# A minibinder against a Mesorhizobium glycosyltransferase

The target is a glycosyltransferase family 25 protein from an unclassified Mesorhizobium.

Target sequence: MFPNHVFSRICHVKVGYEDRERHIVKEFSQRGVPVDWFVDHDVPDLSEADRQSRLKRAEISLARKHIGIWDDFLRTEKQFCLVFEDDVFLSPNFVTRLNDCIRELTAERQAVVYWETAVITTHPG

Starting binder: EGAKASLVAKLDGRLYAAPLYDDPEDDTVRLDLSRRAFIILGEDYVDIYYRDDNGERRSVRFEL

Modelled complex:
Amino acid sequence: MFPNHVFSRICHVKVGYEDRERHIVKEFSQRGVPVDWFVDHDVPDLSEADRQSRLKRAEISLARKHIGIWDDFLRTEKQFCLVFEDDVFLSPNFVTRLNDCIRELTAERQAVVYWETAVITTHPG
Amino acid sequence: EGAKASLVAKLDGRLYAAPLYDDPEDDTVRLDLSRRAFIILGEDYVDIYYRDDNGERRSVRFEL
């Protein structure tokens, strides 16, 4: 039972990685995890400014994919987002383990609120 | 061995994230809260706040 409050996306390179697509579809269906691809911001799609960056182009591509997924996530009513790379393998009981991780993150979220408050206080806006 | 997944939560229109490590051979999934990050998405930027390996607060800005 994949949790209803989880938005999930898979960072995927849309050209040249068809074996990864087949792997993901099989792996995720066996564990009951939805397959929702995110294919924007591949290396060829990067701007010229990004291509001149000191960072490796693949790292920039992955960073922009994450940002894009986070932006999409914020537009939904979902409370959690699960981001995958497209070469992931899933534990047999992934969904059960995921729910445990969600409980852990929920408990730690209060500590993050206090951390954020301290950051805001030390960096007045 | 880097994480191939992450779990993100909403916090008042901002994001709180941590790497998620999946080990299929051990049937384990663990959340690495020591590498948690606080993320602010602006219109033209993304700010990421985290702690480095020495425990010091760091931030980085990505321009959109």
């Amino acid at each position: 039972m994949f949790p209803n409050h989880v938005f999930s996306r898979i960072c995927h390179v849309k050209v040249g990685y068809e074996d990864r697509e087949r792997h993901i579809v099989k792996e995720f269906s066996q564990r009951g995890v939805p397959v929702d691809w995110f294919v924007d911001h591949d290396v060829p799609d990067l701007s010229e400014a990004d291509r001149q960056s000191r960072l490796k182009r693949a790292e920039i591509s992955l960073a922009r994919k994450h940002i894009g997924i986070w932006d999409d996530f914020l537009r939904t009513e979902k409370q959690f987002c699960l981001v995958f790379e497209d070469d992931v393998f899933l534990s047999p009981n992934f969904v059960t383990r995921l729910n445990d991780c969600i409980r852990e993150l929920t408990a730690e979220r209060q500590a993050v609120v206090y951390w954020e408050t301290a950051v805001i206080t030390t960096h007045p806006g | 061995e880097g994480a191939k997944a992450s779990l993100v939560a909403k916090l008042d229109g901002r994001l709180y994230a941590a790497p998620l490590y999946d080990d299929p051979e051990d049937d384990t999934v663990r959340l690495d809260l020591s590498r948690r990050a606080f993320i602010i998405l602006g219109e033209d930027y993304v700010d990421i706040y985290y702690r480095d390996d020495n425990g010091e607060r760091r931030s980085v800005r990505f321009e959109l």

All structures and effects described here come from computational prediction, not from measurement.

## The Phe94 patch and the helix around Trp115

The first mutant, L15Y with D22M, left predicted affinity about the same. Asp22 had hydrogen-bonded to the target's Ser91; Met22 gave that up and lay against target Val88, Leu90 and Phe94. Tyr15 kept the leucine's contacts with target Phe73 and Leu74 but lost Trp70. The starting design remained the incumbent.

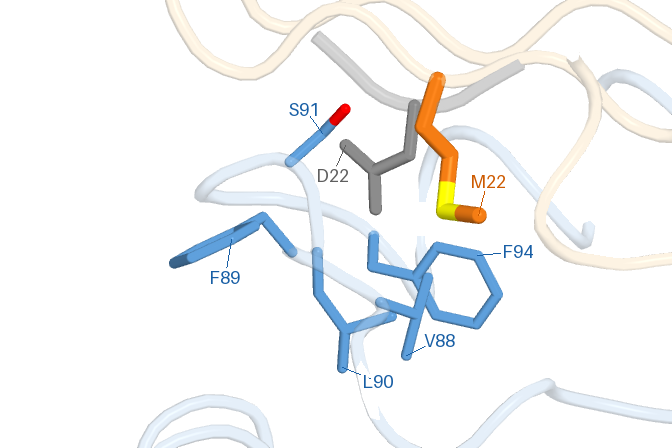
D22M near target Val88, Leu90, Ser91 and Phe94, with the old side chain gray, the new one orange and target residues blue. Only one of the repeated predictions is pictured each time, with dashes for its possible hydrogen bonds; the text follows the consensus of the predictions, so the two can differ.

R36P with F38L was predicted to boost binding. Arg36, in a binder loop, had only grazed the target, while Phe38 had rested on target Val112, Trp115 and Glu116. Both replacements touched target Val119 instead. Compact nonpolar side chains may suit this hydrophobic helix, though neither mutation was tested alone. The pair became part of the incumbent.

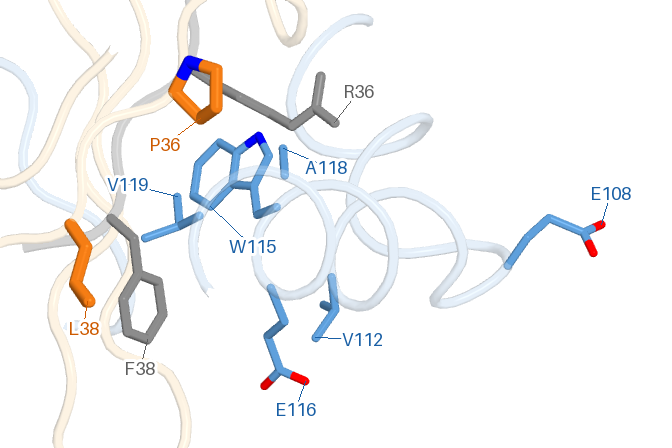
R36P and F38L beside target Val112, Trp115, Glu116 and Val119.

E1Q brought a further predicted gain and was also kept. It removed a negative charge at the binder's N-terminus, but neither residue touched the target consistently, so the contacts do not explain the result.

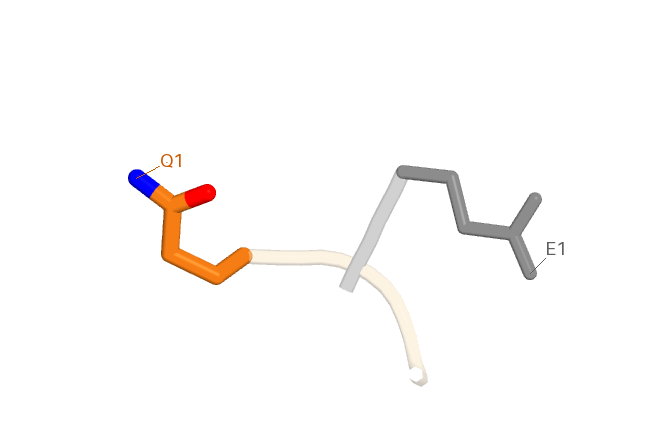
E1Q, with the old binder laid onto the new pose and no target residue close enough to draw.

L11K with A18I made little difference to predicted affinity. Binder position 11 moved from target Val112 to Trp115, while position 18 left Trp115 for Leu105. The mutations mostly exchanged partners and were not kept.

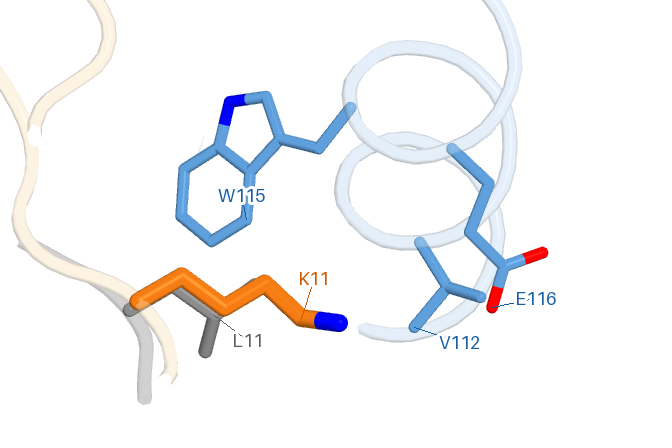
L11K near target Val112, Trp115 and Glu116.

Predicted affinity increased with D22I, L41F and E63R. Ile22 lost the aspartate's hydrogen bonds but still lay against target Leu90, Ser91 and Phe94, a largely nonpolar patch. Phe41 kept the leucine's contacts with target Trp70, Asp71 and Leu74 and also reached Ile67. Arg63 preserved a backbone hydrogen bond to target Arg64. Better hydrophobic packing is a plausible cause, but the credit cannot be divided. All three were carried forward.

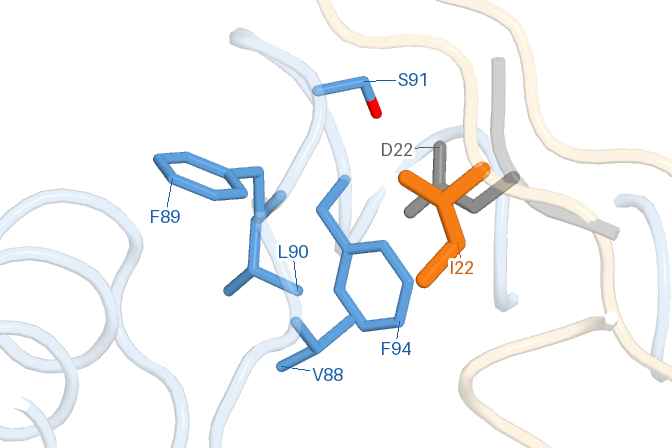
D22I beside target Leu90, Ser91 and Phe94.

## The helices around Val112, Arg97 and Trp70

Y16F with L33M gave no appreciable predicted change. Phe16 touched target Val112 just as the tyrosine had, suggesting that the hydroxyl was dispensable. Met33 traded the leucine's contacts with target Glu104 and Glu108 for Leu105. The incumbent stood.

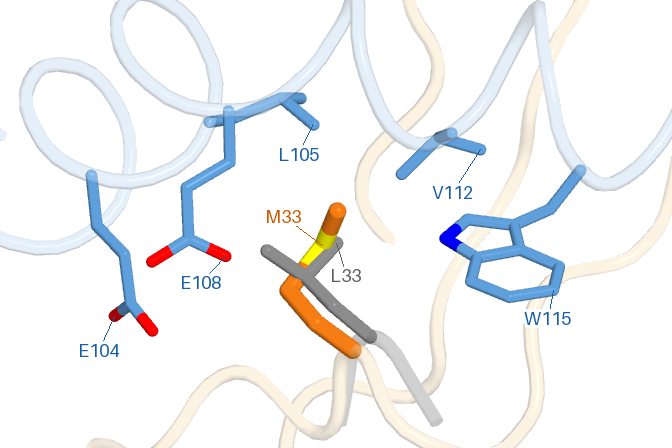
L33M near target Glu104, Leu105 and Glu108.

Y16L alone was likewise neutral for predicted binding and was set aside. The leucine retained target Val112 and added Arg109 and Val113. Position 16 apparently did not need an aromatic ring, and the extra contacts brought no benefit.

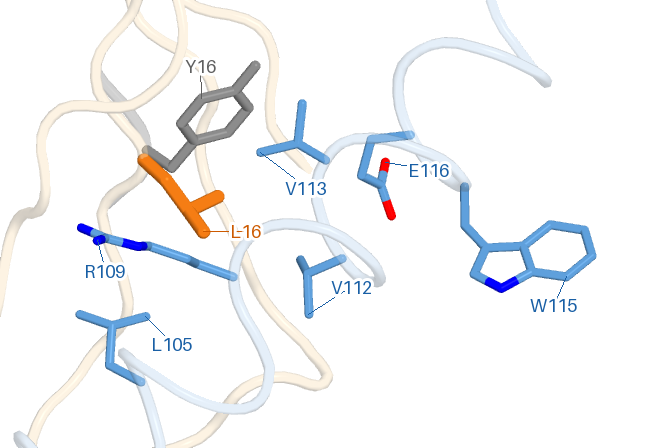
Y16L near target Arg109, Val112 and Val113.

V29W produced a predicted loss and was discarded. Val29 had fitted against target Phe94, Arg97 and Cys101. The tryptophan reached Val88 but left Cys101, while the binder's Leu20 lost target Phe94 and its Ile22 lost Leu90. The bulky ring probably disturbed its neighbors' packing.

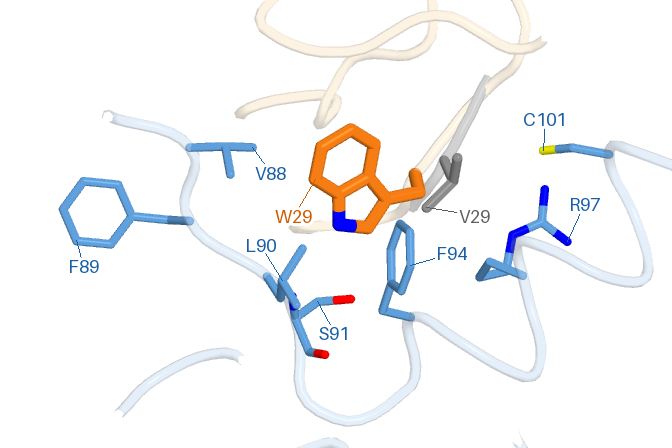
V29W among target Val88, Phe94, Arg97 and Cys101.

With L15K, predicted affinity held roughly steady. Leu15 had covered target Trp70, Phe73 and Leu74, whereas lysine touched only Leu74. The binder's Val8 picked up Trp70 and its Asp12 formed a salt bridge with target Arg109, which may have compensated. The incumbent kept its leucine.

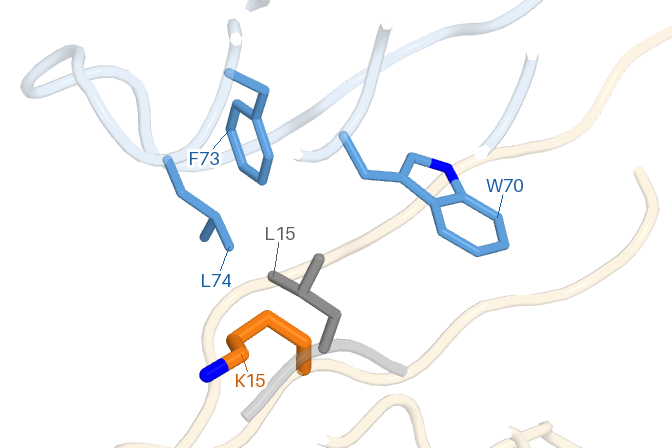
L15K beside target Trp70, Phe73 and Leu74.

R30I had essentially no predicted effect and was not adopted. Both side chains only brushed target Cys101, so the added hydrophobicity presumably had little surface to work on.

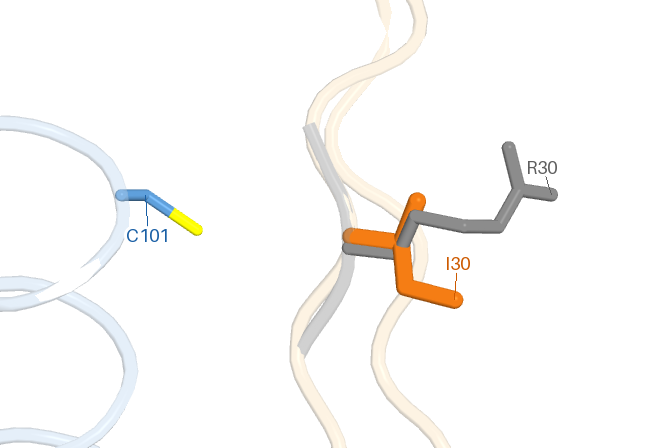
R30I near target Cys101.

## The Ser91 loop and the hydrophobic core

Together, Y16Q, I22F and D27E were predicted to diminish binding. Gln16 still touched target Val112, and Phe22 spread onto target Phe84, Val88 and Phe89. Glu27, however, lost the aspartate's salt bridge and backbone hydrogen bond to target Arg97, along with its bond to the backbone of Asn93. The longer acid may have fitted this polar site poorly, although the other mutations could also be responsible. None was kept.

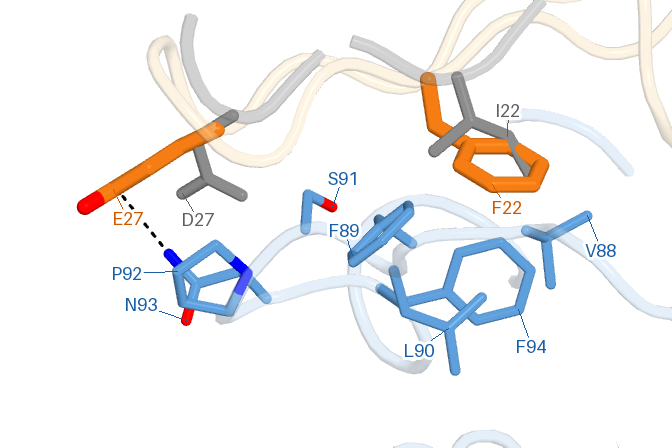
I22F and D27E along the target stretch from Val88 to Phe94.

L7V, I22G and F41A caused a large predicted loss and were dropped. Leu7 had nestled against target Leu82, Ile102 and Leu105, but valine scarcely reached the surface. Gly22 gave up target Leu90 and Phe94, Ala41 had no steady contact with the Trp70 helix, and the binder shifted its pose. Shrinking side chains in separate hydrophobic patches at once probably left it poorly anchored.

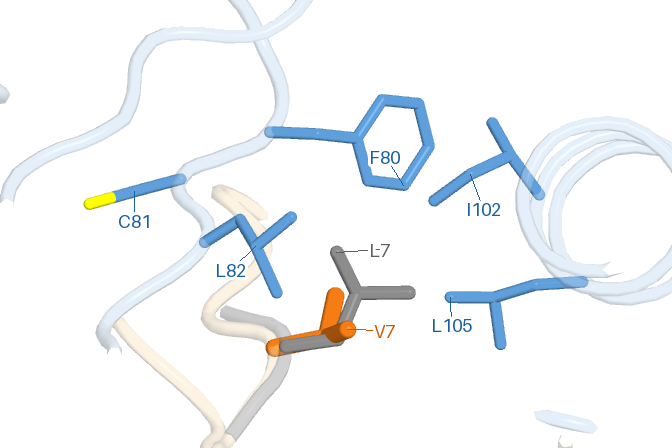
L7V near target Phe80, Leu82, Ile102 and Leu105.

L20F left predicted binding much as it was. The ring kept the leucine's contact with target Phe94 and added Leu82 and Leu98, but binder positions 20, 29 and 31 all lost target Cys101. These changes may have canceled out, and Leu20 stayed.

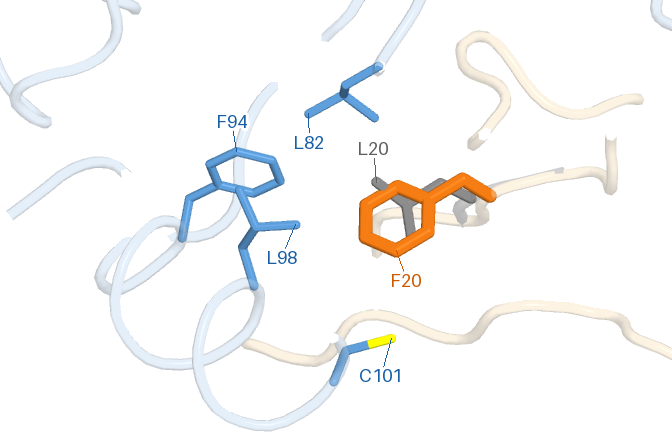
L20F among target Leu82, Phe94, Leu98 and Cys101.

## The target's C-terminal region and the strand pairing

Combining L20F with R57W also yielded no clear predicted gain or loss. Phe20 packed as before. Arg57 had touched target Val119; the tryptophan additionally reached Thr122 and His123 and hydrogen-bonded to Thr122. This extra reach toward the target's tail seemed to add little, and the incumbent was unchanged.

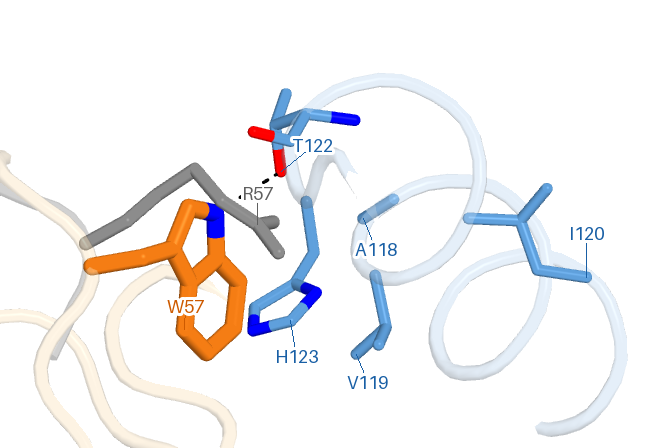
R57W near target Val119, Thr122 and His123.

Predicted affinity barely moved with R14P, P36I and L38E. Binder position 14 had no steady target contact before or after. Ile36 kept target Trp115, where the proline now sat, and added Val119, while Glu38 lost the leucine's contact with Ile120. This edge looked tolerant, but the mutations were not retained.

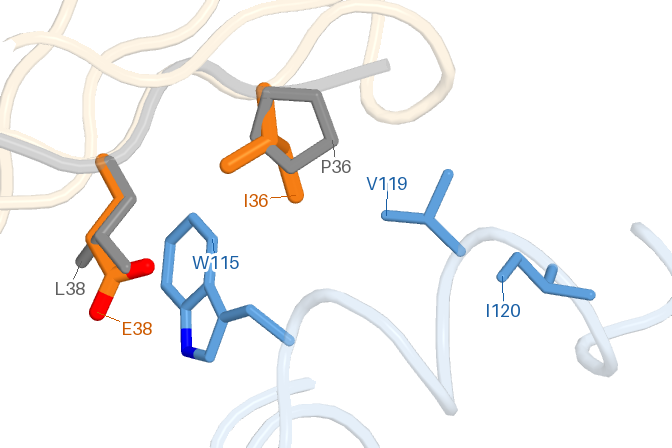
P36I and L38E near target Trp115, Val119 and Ile120.

K10D, D23N and I48K were about neutral for predicted binding. Asp10 lost the lysine's hydrogen bonds to the backbone of target Thr76 and Lys78 but kept the backbone pairing with Gln79, which may matter more. Position 23 still only skimmed target Ser91, and Lys48 lost the isoleucine's contact with target Trp70. The incumbent remained.

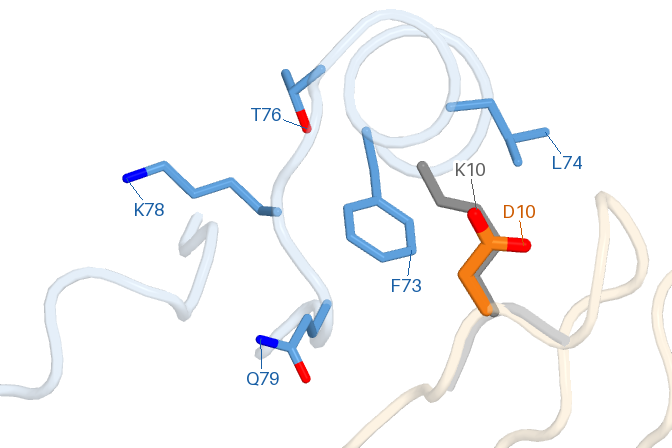
K10D near target Phe73, Thr76, Lys78 and Gln79.

Y16K with P36S gave much the same predicted affinity as the incumbent and was not kept. Lys16 left target Val112 for Trp115 and a salt bridge with Glu116, while Ser36 touched Trp115 as the proline had. Both positions appeared able to accept polar residues.

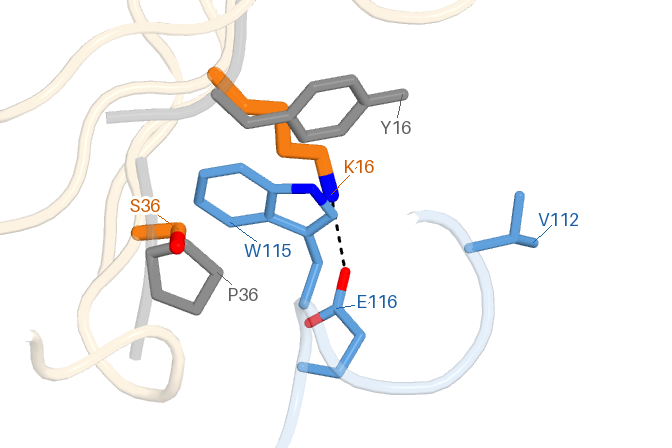
Y16K and P36S near target Val112, Trp115 and Glu116.

## The complete interface

The best design carried E1Q, D22I, R36P, F38L, L41F and E63R. Its modelled interface was confident, and its predicted affinity was far higher than that of the starting binder.

Final binder: QGAKASLVAKLDGRLYAAPLYIDPEDDTVRLDLSRPALIIFGEDYVDIYYRDDNGERRSVRFRL

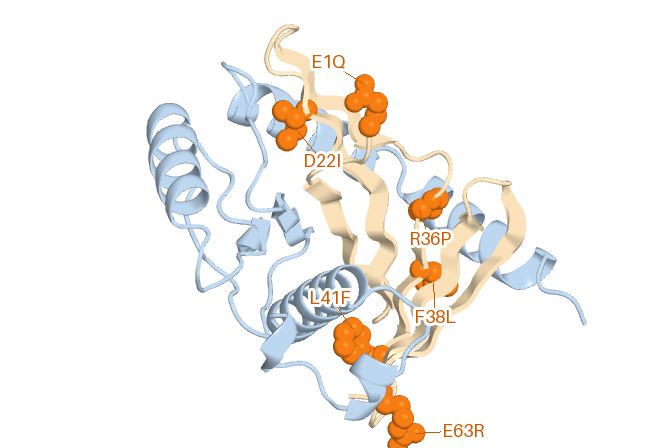
The final complex, with the target pale blue, the binder pale orange and side chains that differ from the start shown as orange spheres.

The predictions favor a binder that pairs its first strand with the target's, through backbone hydrogen bonds from binder positions 4, 6, 8 and 10 to target Glu85, Val83, Cys81 and Gln79. Around that strand they favor well-fitted hydrophobic side chains: Leu7 against target Leu82, Ile102 and Leu105; Leu20, Ile22 and a compact Val29 around target Phe94; and a large residue such as Phe41 on the Trp70 helix. The short acid Asp27 appears well suited to target Asn93 and Arg97. Support for positions 7, 22, 27 and 41 comes only from combined mutations.

Near target Trp115, Pro36 and Leu38 were favored over the original pair, though polar replacements were later tolerated. Gln1 was favored for reasons that remain unclear, and binder positions 15, 16 and 30 allowed varied chemistry. The predictions argue against tryptophan at 29, against combining Gln16, Phe22 and Glu27, and most strongly against shrinking the hydrophobic anchors at 7, 22 and 41 together.